Side-chain edits in a nanobody against PhoB

The target was the phosphate regulon transcriptional regulatory protein PhoB, represented by this sequence: MVKPYSLREIEARLRLALWNKDRPADANTIKVQNLVINTRRYEVRVSGQPVTMTLKEYELLKHLVTHGGRVFTRAELLDSIWGYDYYGGMRTVDVHIRRLRSKLGVMGNCITTLRGVGYRFDPSE

The starting binder was a 125-residue nanobody: QVQLQESGGGLVQAGGSLRLSCTTSGFTSSILYVSWFRQAPGEEREFVGAINLPNGITDYADSVKGRFTISRDNAKNTFYLQMNSLKTEDTAVYYCAASTSVGSKYYTGKAYDYWGQGTQVTVSS

Structure prediction before any mutation:
């Protein structure tokens, strides 16, 4: 598909490109209710307060939040976060979920256990 | 287990350059930051700079910005601190350190779980 651009369209595209270069997009920031994740700086905040966690807890949290509403089995989470050849059992996932819930305060209630199935991030009440 | 060992320290004249090495072993995918700190006699340990391992982003203390650069060589499991335009106030024992913590202030020593033994840098006038 080929269409001619007016000088105004060319100018608008150039301004947009310069704007995006000078103002980083919020693509590095995930915001859900009180939870804010900065994926570029590896920072997590709940209600404005920084939350400290291990890298594996962070990766698990980010994975759940970026696929909100999707149910993950413990096996899927173990493979995605710890990797295919991890020797620990699936209780590793359960332990990390428990730690995340404790560290996230009220946002921990958004991590839903589906008994016999797995876990889901569900920001709706 | 996780080990870090600094090398490359020595005596150098003001205005000169020196490259420190931090050779690592036992690193896992759980290591988030590698950082350099320094401590002069009678002073508190001070942040020099850090590298975020997943994305390669670096940060530096104001006192060394523009003069010091952190780099890595994954094939040699080694991190470097290139120190240019050295000043007498750069005289210190230099330490490399590694952290697994997300959300901690990477510029504070308490965020770091693993430390090298240190290497002396002496800058003469």
């Amino acid at each position: 598909m080929v269409k001619p651009y007016s000088l105004r369209e060319i100018e608008a595209r150039l301004r947009l490109a310069l704007w995006n270069k000078d103002r980083p997009a919020d693509a590095n920031t995930i915001k859900v209710q009180n939870l804010v994740i900065n994926t570029r700086r590896y920072e997590v905040r709940v209600s404005g307060q920084p939350v400290t966690m291990t890298l594996k807890e962070y990766e698990l949290l980010k994975h759940l939040v970026t696929h909100g509403g999707r149910v993950f089995t413990r096996a899927e989470l173990l493979d995605s976060i710890w990797g295919y050849d991890y020797y620990g059992g699936m209780r590793t996932v359960d332990v990390h979920i428990r730690r995340l819930r404790s560290k996230l305060g009220v946002m921990g209630n958004c991590i839903t256990t589906l008994r016999g199935v797995g876990y889901r991030f569900d920001p709706s009440e | 287990q996780v080990q870090l060992q600094e090398s490359g320290g020595g005596l150098v004249q003001a205005g000169g350059s020196l490259r420190l090495s931090c050779t690592t072993s036992g690193f896992t995918s759980s290591i988030l930051y590698v950082s350099w700190f320094r401590q002069a006699p009678g002073e508190e340990r001070e942040f020099v700079g850090a590298i975020n391992l997943p994305n390669g982003i670096t940060d530096y203390a104001d006192s060394v910005k523009g003069r010091f650069t952190i780099s890595r060589d994954n094939a040699k499991n080694t991190f470097y601190l290139q120190m240019n335009s050295l000043k007498t106030e750069d005289t210190a024992v230099y330490y490399c350190a590694a952290s697994t913590s997300v959300g901690s202030k990477y510029y504070t020593g308490k965020a770091y779980d693993y430390w090298g033994q240190g290497t002396q840098v002496t800058v003469s006038s």

The site comprised a loop of the target bearing R40 and R41, a strand from Y42 to V44, a loop from V51 to T54, and a helix bearing L55, K56 and Y58. Numbering is sequential along each chain and follows no antibody scheme. All structures and changes in binding were computed, and none was measured.

In the starting model, binder V102 in CDR3 lay among target Y42, M53, L55 and Y58. Backbone hydrogen bonds joined binder T100, V102 and G103 to target L55, M53 and Y42, respectively. In CDR1, L32 rested against target Y42 and L55, and S29 hydrogen-bonded to target K56. In CDR2, N52 and P54 met target Y42, while I57 leaned on target R40 and N55 hydrogen-bonded to that arginine's backbone. Each variant was made from, and compared with, the best design so far, called the reference.

In terms of predicted binding, P54T with V102Y was a large step backward from the reference. The proline had rested on target Y42, and the valine had filled the space beside it. The variant could not be placed reliably on the target. Tyrosine may have been too bulky for the valine's niche, but the effects of the two edits could not be separated.

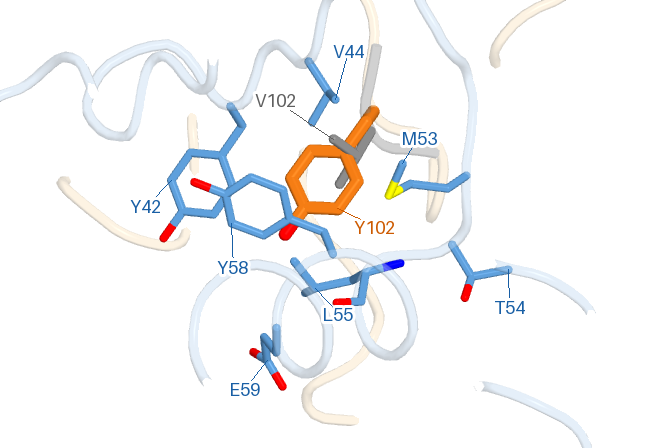
V102Y is laid onto the reference pose near target Y42, M53, L55 and Y58, with the old side chain gray, the new one orange and target residues blue. In every panel, a dashed line is a polar contact in that particular model; the text follows the consensus of the predictions, so the two can differ.

Carrying S104R, the binder was predicted to attach more firmly. The CDR3 serine had only grazed target T52, whereas the longer arginine lay against it. That added contact plausibly outweighed the loss of the hydrogen bond from binder S29 to target K56. The edit was carried forward.

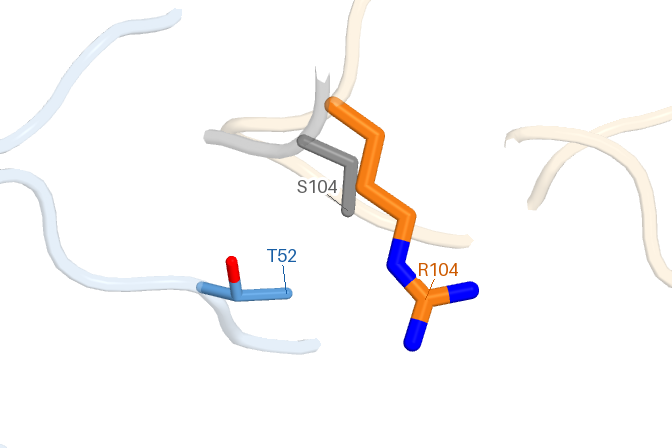
S104R is shown beside target T52.

If tested, L32E with V102I was expected to come out far behind the reference. Both original residues had touched target Y42 and L55, and the variant had no dependable pose. Burying a carboxylate against these largely nonpolar side chains would probably be costly, although the larger residue at 102 could also have contributed.

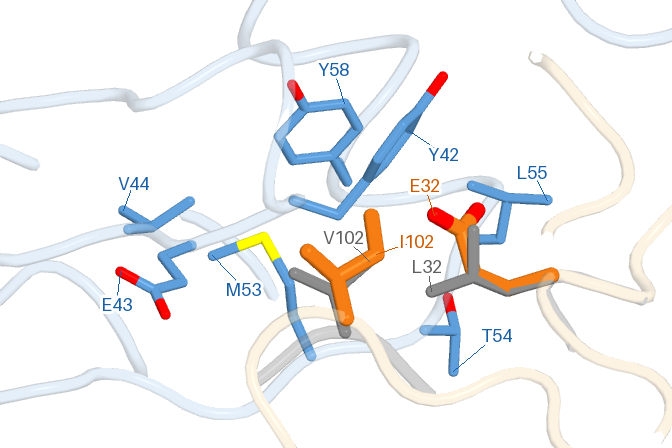
L32E and V102I are laid onto the reference pose near target Y42, M53, L55 and Y58.

The L53R variant showed stronger computed binding than the reference. The CDR2 leucine had made no lasting contact with the target, and the arginine only brushed target L55. The hydrogen bond from binder S29 to target K56 returned, so the benefit may have been indirect. L53R joined S104R in the reference.

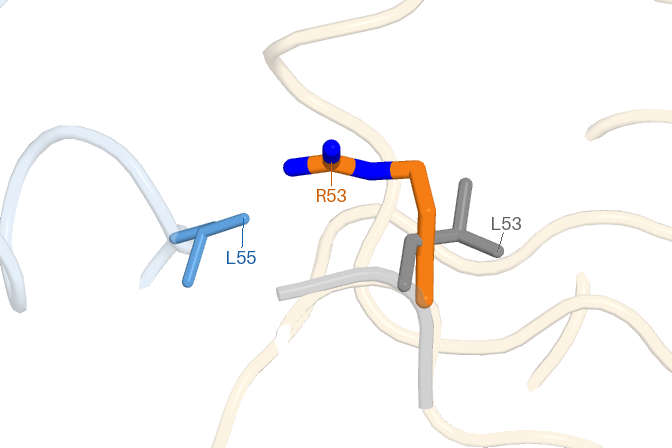
L53R is shown with target L55.

With I57L, the modelled complex seemed about as tightly bound as before. Leucine lay against target R40 as isoleucine had, suggesting that either shape could cover the hydrocarbon part of the arginine side chain. The reference kept I57.

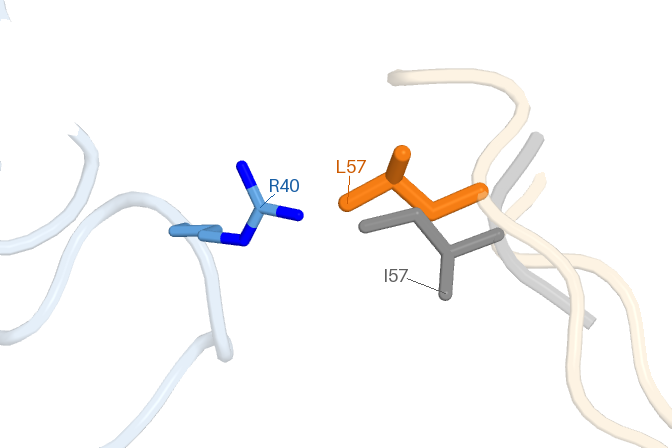
I57L is shown beside target R40.

For predicted binding, V102H was a major setback relative to the reference. Valine had combined contacts to target Y42, M53, L55 and Y58 with a backbone hydrogen bond to M53, and no convincing arrangement emerged with histidine. A larger, more polar ring presumably suited this hydrophobic niche poorly.

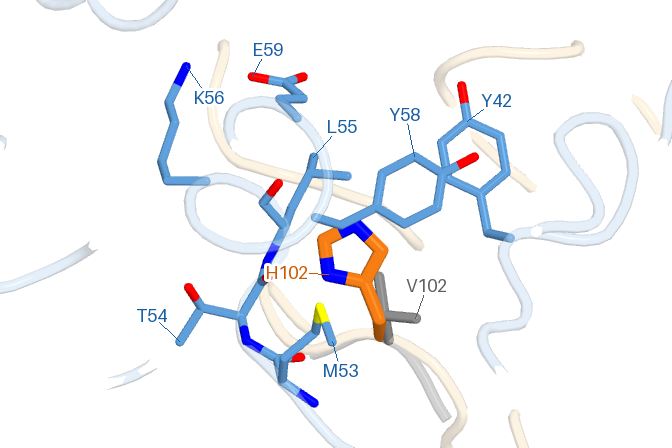
V102H is laid onto the reference pose among target Y42, M53, L55 and Y58.

Carrying I57D, the binder was expected to attach with roughly equal firmness. Aspartate exchanged the nonpolar contact with target R40 for a salt bridge. The attraction may only have repaid the lost packing and the cost of removing water from the charges. The edit was not kept.

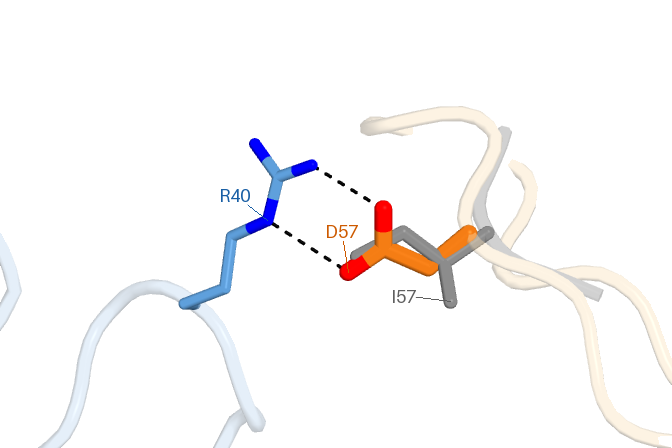
I57D is shown beside target R40.

In a test, N52F would be predicted to fall far behind the reference. The asparagine had sat against target Y42, but the phenylalanine variant found no reliable placement. Although aromatic rings often pack well together, a rigid ring may not have fitted here.

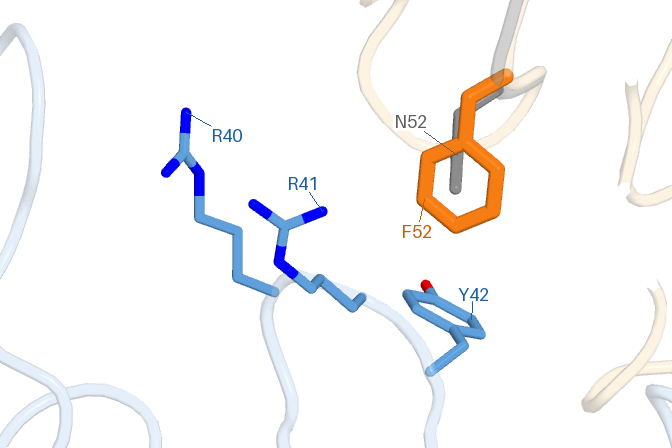
N52F is shown with target R40, R41 and Y42.

The I31F variant was predicted to bind more weakly than the reference. At this CDR1 position, both side chains made only glancing contact with target L55, while the hydrogen bond from binder S29 to target K56 disappeared in the variant. The ring may have disturbed its own loop without adding a useful contact.

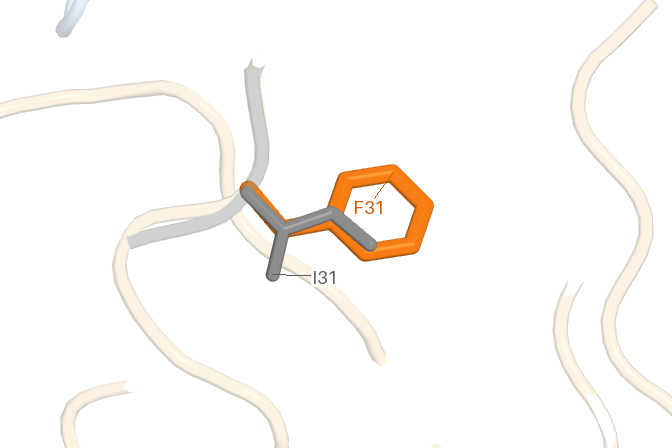
I31F is shown with no target residue near enough to be drawn.

With L32I, the modelled complex seemed much more loosely bound. Leucine had bridged target Y42 and L55, whereas the variant's position on the target was uncertain. Because the two residues are alike in size and hydrophobicity, the result pointed to shape: isoleucine branches closer to the backbone.

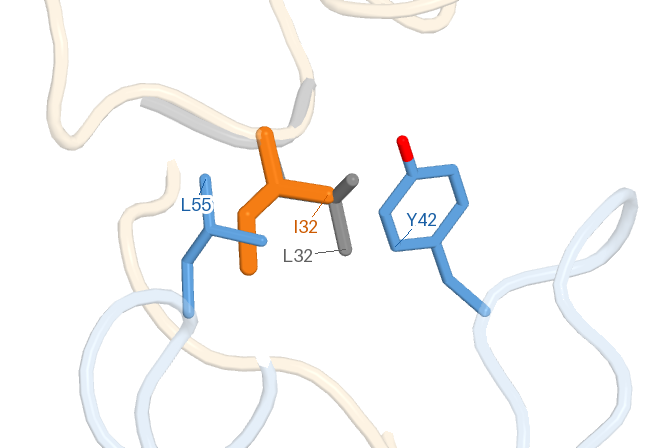
L32I is laid onto the reference pose beside target Y42 and L55.

In terms of computed binding, S30F with G103T was a long step backward. In the reference, binder S30 had skimmed target L55 and K56, and G103 had only lightly touched target Y42, V51 and T52. No trustworthy pose was obtained for the variant. CDR3 may have needed the small size or flexibility of glycine, but the phenylalanine could equally have been responsible.

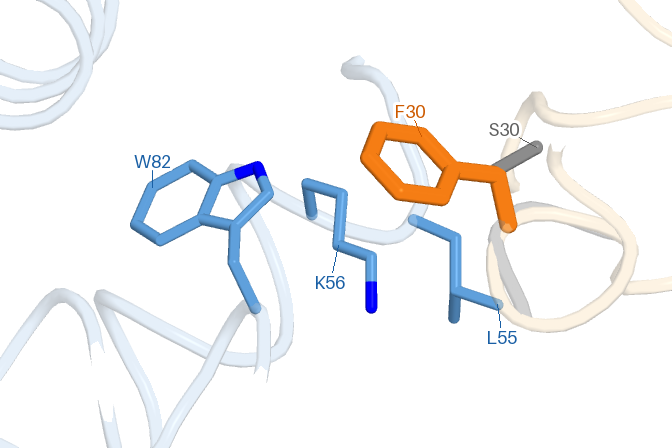
S30F is laid onto the reference pose near target L55, K56 and W82.

Carrying L32F, the binder was predicted to hold the target far less firmly. Phenylalanine still met target Y42 and L55, but binder N52 lost its contact with Y42, and binder I57 parted from target R40. The larger ring apparently kept its own contacts at the expense of those in CDR2.

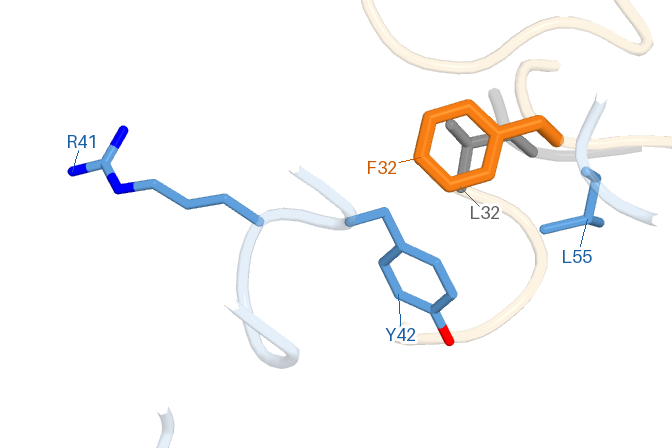
L32F is shown with target R41, Y42 and L55.

If tested, N52R with I57L was expected to come out ahead of the reference. Whereas the asparagine had touched target Y42, binder R52 lay along target R41 and hydrogen-bonded to its backbone. L57 kept the contact with target R40 and also reached R41. Binder R52 and target R41 brought like charges close, but a new salt bridge from binder D59 to target R41 may have offset the repulsion. The bond from binder S29 to target K56 was lost. Since I57L alone had made little difference, the gain probably came from N52R or from the pairing. Both edits entered the reference.

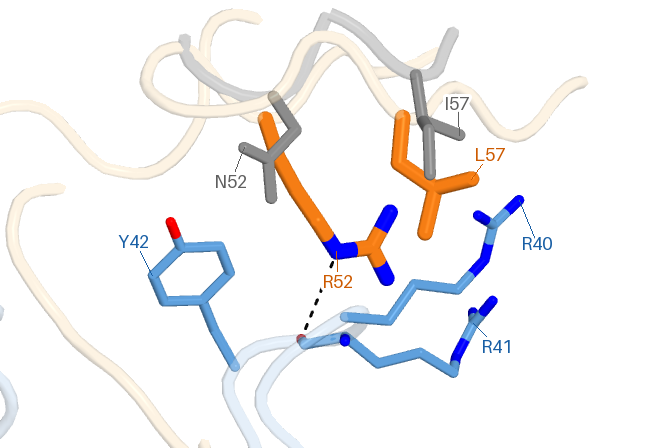
N52R and I57L are shown with target R40, R41 and Y42.

The L32H variant showed much weaker predicted binding than the new reference. The CDR1 leucine had still rested against target Y42 and L55, and with histidine in its place the binder could not be positioned with any certainty. A flat, polar ring probably matched neither the shape nor the largely nonpolar character of this patch. The reference kept L32.

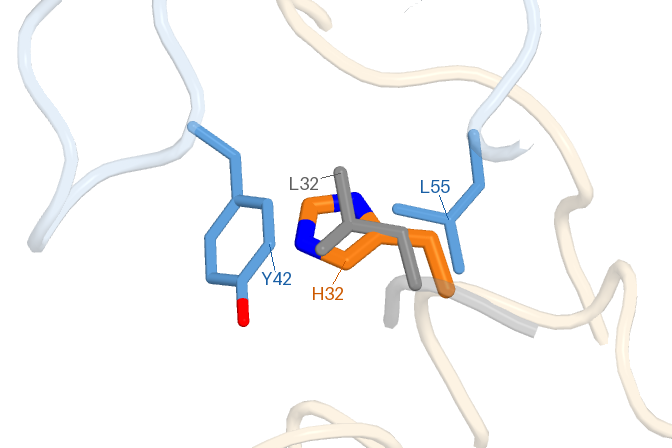
L32H is shown with target Y42 and L55.

With V102I, the modelled complex seemed more loosely bound. Isoleucine kept the backbone hydrogen bond to target M53 and the contacts with Y42, M53 and Y58. It also reached target E43 and V44, and binder N55 came against target Y42, but residue 102 no longer packed against target L55. The added contacts apparently did not make up for a poorer fit, and valine was retained.

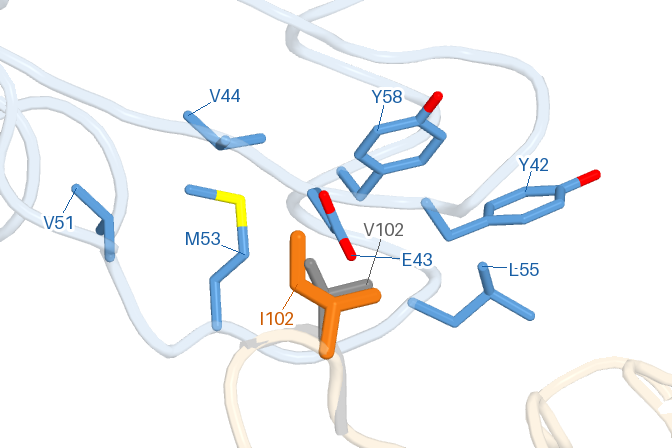
V102I is shown among target Y42, E43, V44, M53, L55 and Y58.

The best design overall carried N52R, L53R, I57L and S104R. Its interface was modelled with confidence, and its predicted binding was far better than that of the start.

Its sequence was: QVQLQESGGGLVQAGGSLRLSCTTSGFTSSILYVSWFRQAPGEEREFVGAIRRPNGLTDYADSVKGRFTISRDNAKNTFYLQMNSLKTEDTAVYYCAASTSVGRKYYTGKAYDYWGQGTQVTVSS

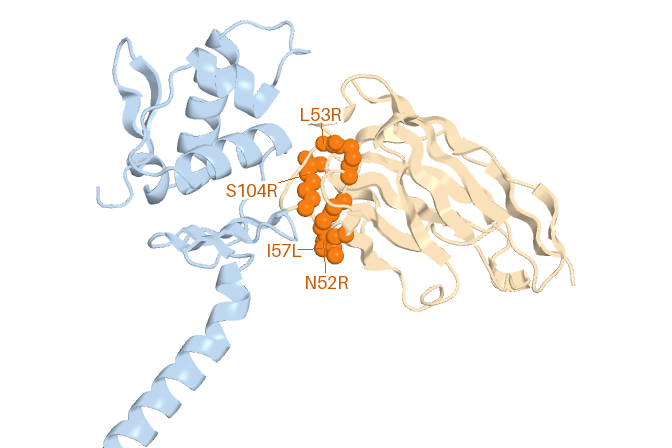
The final complex is shown with the target pale blue, the binder pale orange, and the side chains of N52R, L53R, I57L and S104R as orange spheres.

The predictions favored a closely fitted nonpolar core on target Y42, M53, L55 and Y58, made by leucine at binder position 32 and valine at 102. Binder P54 flanked this core, and backbone hydrogen bonds from T100 and V102 anchored CDR3. Every variant with a replacement at 32 or 102 fared worse, even with isoleucine, which argued against rings, added polarity or altered shape there.

Around target R40 and R41, the predictions favored arginine at binder position 52 together with leucine at 57, supported by the N55 hydrogen bond and the D59 salt bridge. Position 57 tolerated both aliphatic and acidic side chains while 52 was asparagine. Arginines at 53 and 104 were also favored, although neither was among the main contacts of the final interface. The changes to avoid outside the core were phenylalanine at 31 or 52 and the pairing of S30F with G103T.